# Mutating an antibody Fv against a Bacteroidota protein

The target was the polymerase nucleotidyl transferase domain-containing protein from Bacteroidota.

Target sequence (residues cited without a prefix): MSKKEQILQLIKKVVDKNAPDSEVYLYGSQARGNAKKLSDWDLLILLNSANVSFDFETKFMDEFYELELKTGEIFSPLIYSKNDWNSNYSITPLYENIQKEGIRLK

Starting Fv (heavy chain H: and light chain L:, each numbered sequentially): VH: QITLKESGPTLVKPTQTLTLTCTVSGFSHTEYGVNWIRQPPGKALEWLGVIYDEGSTPYNAAFMSRLTITKDNSKNQVVLTMNNMDPVDTATYYCARGLGVIYPHVLEYWGQGTLVTVSS VL: DIQMTQSPSSLSASVGDRVTITCKASQDIEHKLAWYQQKPGKAPKLLIYDADRRHTGVPDRFSGSGYGTDFTFTISSLQPEDIATYFCQQSFMGLATFGQGTKLEIK

Backbone model:
């Protein structure tokens, strides 16, 4: 596996540990294939639960921070419930961009 | 414009070593991996291996004992070396680049291919 | 080793027909499947990646679906220029394996 593919596997491992039923998309420059060395890994994480608690979101952020320390990469996760994302965010430019260019990781 | 072109001998005798060169243009092989694939006449495509941008070289297990992929950063070239050629290795050989850095094995750009015949 | 099995190995259809080709993986490859078109004497051309994503410039009549082990490639309305051999390819966990190919002919 390439280094980028190895990073994607580590991302999936963090998500599978904390939210095994979630959907995860990569977007931004990493998804478009024009990322530079210091480009963020932009992630959308859609949970099946109706609500995303502060404690749950904080645990996710802490695990991604530990992954940043291990790999030297920069992660930018966005965490929403799937229903909230599709109901309240569908009119946003971000939603449209992810629909066009997003890469499903799980 | 992204291009890849295979060059090297078209005829090799059994037991000899094959050396093929992939010359790339429109991208850097220090930023993208380059794959090698072959296709025996009338048969399926066979992935041989890749050299990634960082220089690591995973190979197809069936070929790894006699296969080496190297690159020369100064010449935009990736080199395939296959030892101990046999008539069953007669095939069209391709080099190819992935769709992007996160899809190194989804082969978007292909060379035209070069037919290598292995015969006495 | 992950093996890829395509069905059928060949088929004939008329212009305007719906064509379906299947590909089965020997183990779960998630969505890591691509479809290629190859015309005689030419290198393969990427059509579909991630099982269901059309590559840029590929006509809408080409589509793919599947997850896990069972994958389907469809041409919704066959055109004369679609005569070719079609290959599936898995790329799960940094390795690549091609199916044996499906030769498509016009009646």
């Amino acid at each position: 596996m390439s280094k980028k593919e190895q990073i994607l596997q580590l991302i999936k491992k963090v998500v599978d540990k904390n939210a095994p039923d979630s959907e995860v998309y990569l977007y931004g420059s990493q998804a478009r294939g024009n990322a530079k060395k210091l480009s963020d890994w932009d992630l959308l994480i859609l949970l099946n639960s109706a609500n995303v608690s502060f404690d749950f979101e904080t645990k996710f952020m802490d695990e991604f921070y530990e992954l940043e320390l291990k790999t030297g990469e920069i992660f930018s996760p966005l965490i929403y419930s799937k229903n909230d994302w599709n109901s309240n965010y569908s009119i946003t430019p971000l939603y449209e961009n992810i629909q066009k260019e997003g890469i499903r990781l799980k | 414009q992204i291009t890849l072109k295979e060059s090297g001998p078209t005829l090799v005798k059994p037991t000899q070593t094959l050396t093929l060169t992939c010359t790339v243009s429109g991208f850097s092989h220090t930023e993208y991996g380059v794959n090698w694939i072959r296709q025996p006449p009338g048969k399926a495509l066979e992935w041989l291996g890749v050299i990634y941008d960082e220089g690591s070289t995973p190979y197809n297990a069936a070929f790894m004992s006699r296969l080496t992929i190297t690159k020369d950063n100064s010449k935009n070239q990736v080199v395939l070396t296959m030892n101990n050629m046999d008539p069953v290795d007669t095939a069209t050989y391709y080099c190819a680049r992935g769709l992007g850095v996160i899809y190194p094995h989804v082969l978007e750009y292909w060379g035209q291919g070069t037919l290598v015949t292995v015969s006495s | 080793d992950i093996q890829m099995t395509q069905s059928p190995s060949s088929l004939s259809a008329s212009v305007g027909d719906r064509v379906t080709i299947t590909c089965k993986a020997s183990q779960d490859i998630e969505h890591k499947l691509a479809w290629y078109q190859q015309k005689p004497g030419k290198a393969p051309k990427l059509l579909i990646y991630d099982a269901d994503r059309r590559h840029t410039g590929v006509p809408d009549r080409f589509s793919g679906s599947g997850y896990g082990t069972d994958f389907t490639f469809t041409i919704s309305s066959l055109q004369p220029e679609d005569i070719a051999t079609y290959f599936c390819q898995q790329s799960f966990m940094g390795l690549a394996t091609f199916g044996q190919g499906t030769k498509l002919e016009i009646k």

Every structure and binding outcome here came from computation rather than experiment.

## H:Y52H + L:H31F

The predicted interface after H:Y52H + L:H31F was more stable. H:His52 kept the tyrosine's contact with Ser2 but lost Met1. L:Phe31 traded a hydrogen bond to the Arg104 backbone for packing against that residue and retained Leu105, suggesting that this strand suited a nonpolar ring. Elsewhere, H:Glu54 and L:Arg53 gained hydrogen bonds to the backbones of Lys3 and Lys100, respectively. This candidate became the working design.

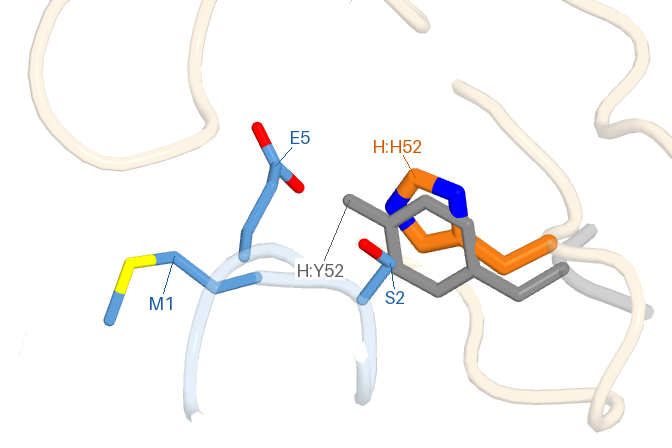
H:Y52H beside Met1, Ser2 and Glu5, with the old side chain gray, the new one orange and target residues blue. Throughout, dashed lines are the polar contacts of just the one model drawn; the text goes by what most predictions agree on, which may be fewer bonds.

## L:F31N + L:G94Y

It seemed that L:F31N + L:G94Y left predicted affinity far lower, and the complex could not be modelled reliably. Asparagine may have sacrificed the ring's packing on Arg104 and Leu105, or tyrosine may have been too bulky where glycine had grazed Met1 and Glu5.

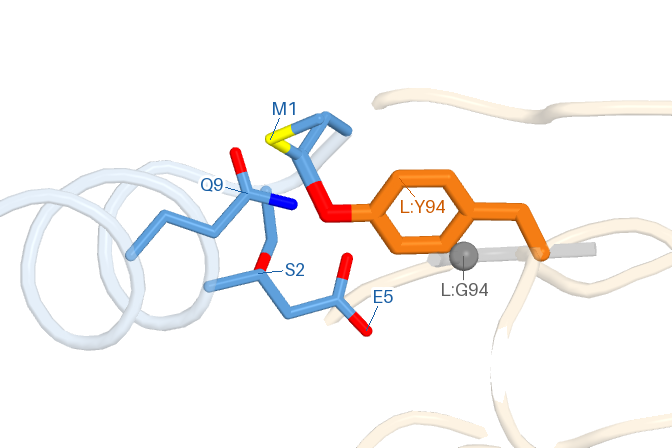
L:G94Y near Met1, Glu5 and Gln9.

## H:H52Y + H:I102F

Checked in silico, H:H52Y + H:I102F looked like an upgrade. The restored tyrosine regained Met1. H:Phe102 kept isoleucine's contacts with Lys4, Leu8, Leu26 and Ile103 and also reached Trp41. The larger ring plausibly filled this mostly hydrophobic patch better, although neither mutation was tested alone. Both entered the working design.

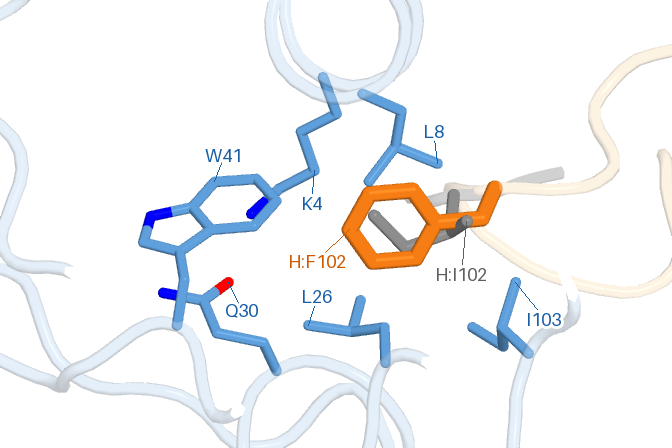
H:I102F among Leu8, Leu26, Trp41 and Ile103.

## H:Y103R + L:D50K

H:Y103R + L:D50K was predicted to leave the Fv binding far less tightly. H:Tyr103 had rested against Ile103, and L:Asp50 had brushed Arg104. No dependable pose emerged, perhaps because the added positive charge repelled Arg104.

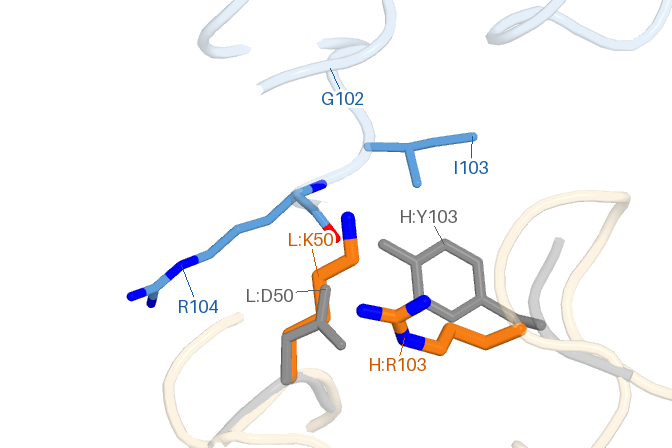
H:Y103R + L:D50K laid onto the earlier pose, beside Ile103 and Arg104.

## H:F102Y + L:D50G

The binder was changed by H:F102Y + L:D50G, and severe impairment of predicted binding followed. Its placement became uncertain. Tyrosine's hydroxyl may have been costly to bury near Leu8, Leu26 and Trp41, while glycine removed a negative charge near Arg104.

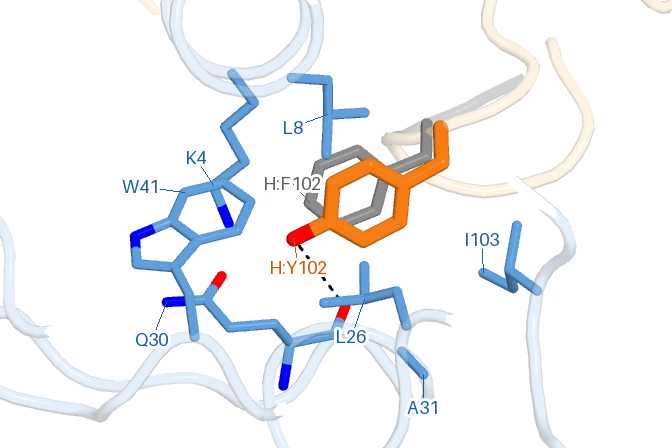
H:F102Y among Leu8, Leu26 and Trp41.

## L:R53T + L:L95Y

Relative to the working design, L:R53T + L:L95Y made a far poorer predicted binder. L:Arg53 had hydrogen-bonded to the backbones of Gln99, Lys100 and Gly102, around a helix end. Threonine, presumably too short, made no lasting contact, and L:Met93 also lost Gln9. Neither leucine nor tyrosine at L:95 consistently touched the target.

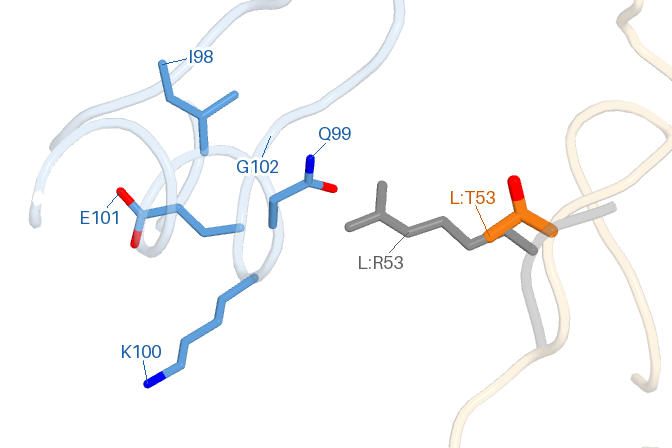
L:R53T beside Gln99, Lys100 and Gly102.

## L:F31L + L:D50E

The modelled interface after L:F31L + L:D50E was far less stable, with no trustworthy geometry. Leucine may have failed to replace the flat ring lying along Arg104, Leu105 and Lys106. Glutamate preserved the charge near Arg104, but its extra length might have fitted poorly.

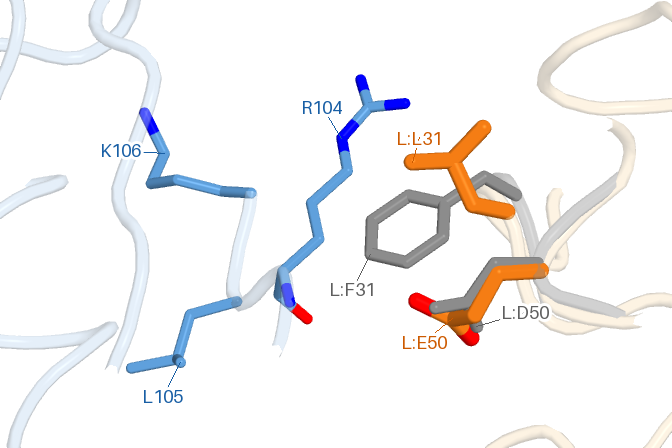
L:F31L + L:D50E laid onto the earlier pose, beside Arg104, Leu105 and Lys106.

## H:F102M + L:D50N

H:F102M + L:D50N appeared to leave computed affinity much lower, and the Fv found no convincing position. Flexible methionine may have filled the Trp41 patch less well than phenylalanine, or neutralizing L:Asp50 may have removed an attraction to Arg104.

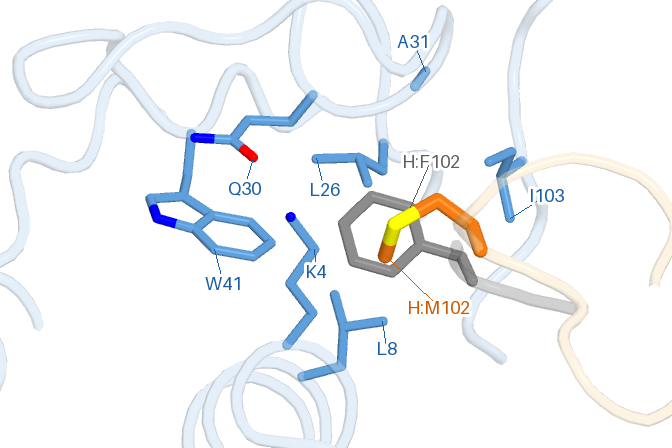
H:F102M among Leu8, Leu26 and Trp41.

## H:Y52H + H:Y103M

In silico, H:Y52H + H:Y103M looked like a wash. H:His52 again lost Met1, and H:Met103 only skimmed Ile103, where tyrosine had packed. Possibly in compensation, H:Glu54 hydrogen-bonded to the Lys3 backbone and H:Phe102 reached Gln30. The working design stayed unchanged.

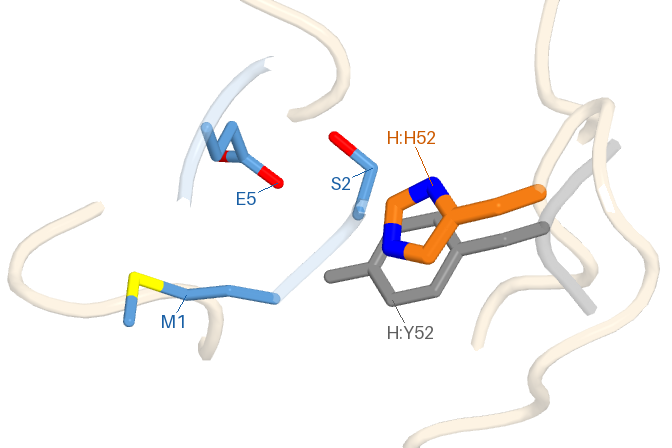
H:Y52H beside Met1, Ser2 and Glu5.

## H:P104H + L:R53N

By prediction, H:P104H + L:R53N left the Fv binding much less tightly, without a reliable pose. Replacing the proline against Glu5 may have loosened its loop, and asparagine probably lacked arginine's reach toward the backbone around Lys100.

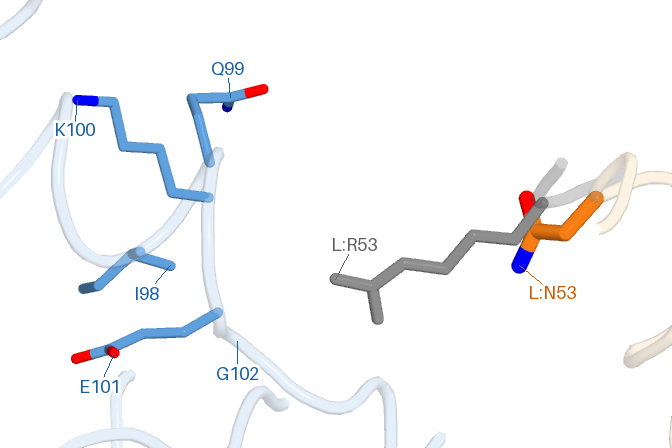
L:R53N beside Gln99, Lys100 and Gly102.

## H:H105N + L:F31D

The mutations H:H105N + L:F31D brought a large impairment in computed binding. The Fv adopted a different pose, in which neither new residue held a target contact. H:His105 had only grazed Glu5, so exchanging the well-packed L:Phe31 for a small, charged side chain seemed the likelier cause.

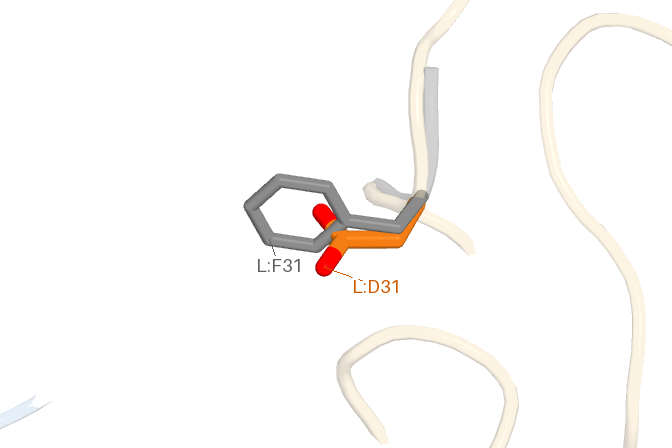
L:F31D with the old binder laid onto the new pose and no target residue close enough to draw.

## H:Y52N + L:R53E

Compared with the working design, H:Y52N + L:R53E gave a much poorer predicted binder that could not be placed with confidence. Asparagine lacked the ring that had covered Met1 and Ser2. Glutamate could not donate arginine's hydrogen bonds and may have been repelled by backbone carbonyls at the helix end.

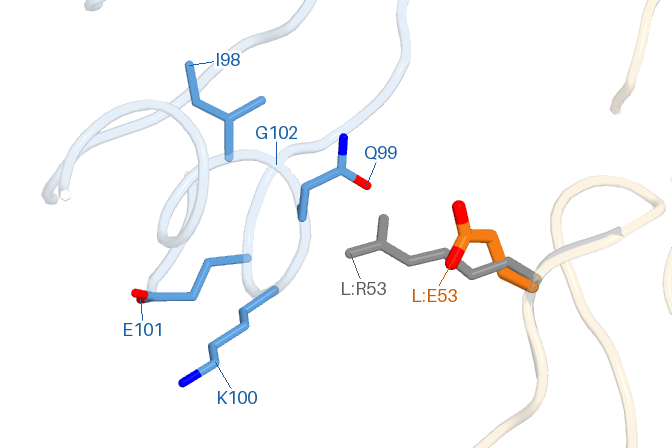
L:R53E laid onto the earlier pose, beside Gln99, Lys100 and Gly102.

## H:V101A + H:F102L

After H:V101A + H:F102L, the interface was predicted to be less stable. Alanine merely brushed Ser2 and Lys4, whereas valine had packed against Lys4. H:Leu102 retained Lys4, Trp41 and Ile103 but lost Leu8 and Leu26, and L:Arg53 lost its bond to Lys100. The smaller side chains apparently underfilled the site.

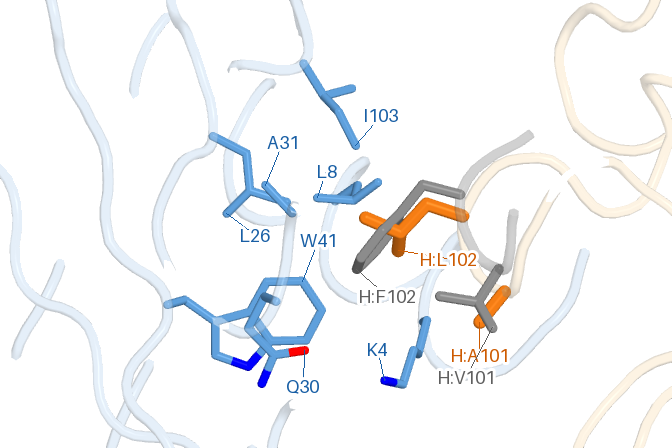
H:V101A + H:F102L near Lys4, Leu8, Leu26 and Trp41.

## H:E54F + L:M93N

H:E54F + L:M93N seemed to leave expected affinity far lower, with the bound arrangement unresolved. Phenylalanine removed a potentially helpful negative charge beside Lys3, while the shorter, polar asparagine may have forfeited methionine's packing on Met1 and Gln9.

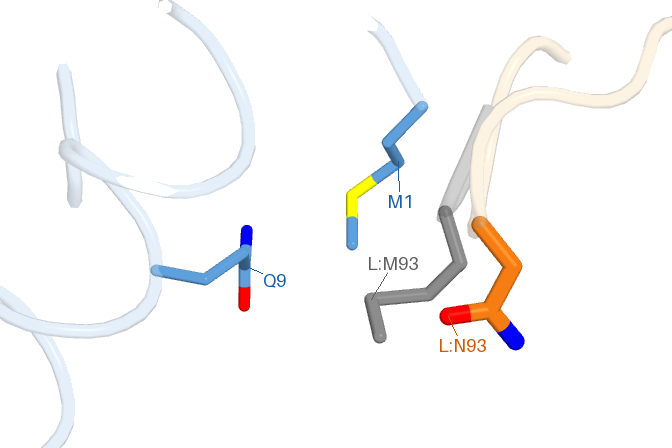
L:M93N laid onto the earlier pose, beside Met1 and Gln9.

## H:S56E + H:V101Q

Evaluated computationally, H:S56E + H:V101Q looked like an upgrade. H:Glu56 lightly touched Met1 and Gln6, where serine had made no persistent contact, and H:Gln101 lay against Lys4 as valine had. These small contact changes did not explain the gain. Both mutations were carried forward.

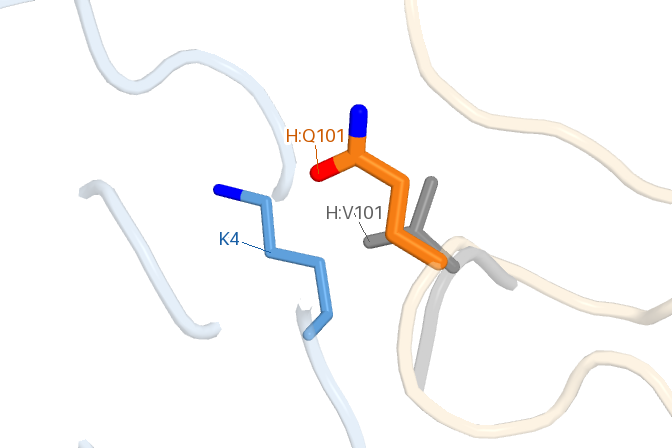
H:V101Q beside Lys4.

## H:S56E + H:V101Q + H:I102F + L:H31F

The best design carried these four mutations. It ranked far above the start in predicted binding, and its interface was modelled with confidence.

Final sequence: VH: QITLKESGPTLVKPTQTLTLTCTVSGFSHTEYGVNWIRQPPGKALEWLGVIYDEGETPYNAAFMSRLTITKDNSKNQVVLTMNNMDPVDTATYYCARGLGQFYPHVLEYWGQGTLVTVSS VL: DIQMTQSPSSLSASVGDRVTITCKASQDIEFKLAWYQQKPGKAPKLLIYDADRRHTGVPDRFSGSGYGTDFTFTISSLQPEDIATYFCQQSFMGLATFGQGTKLEIK

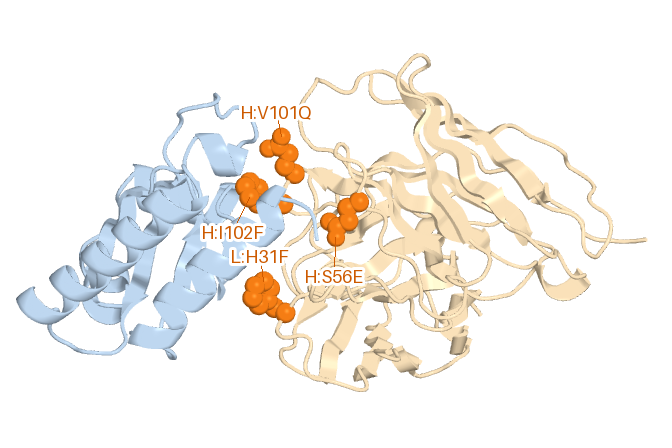
The final complex, with the target pale blue, the binder pale orange and side chains differing from the start as orange spheres.

## What the predictions favored

The predictions favored phenylalanine at H:102, against the hydrophobic patch of Leu8, Leu26, Trp41 and Ile103, and at L:31, along the strand from Arg104 to Lys106. They also favored arginine at L:53 as a long hydrogen-bond donor to the Gln99 and Gly102 backbones. Around these, H:Glu54 met Lys3, H:Pro104 met Glu5, L:Met93 covered Met1 and Gln9, and the unvaried L:Glu30 formed a salt bridge with Lys12. The polar pair H:Glu56 and H:Gln101 was preferred, while H:His52 and H:Met103 were tolerated together.

The changes to avoid appeared to be replacing either phenylalanine, shortening L:Arg53 or reversing its charge, and substituting L:Asp50, despite its marginal contact. Because every candidate carried paired mutations, these preferences for individual positions remained inferences.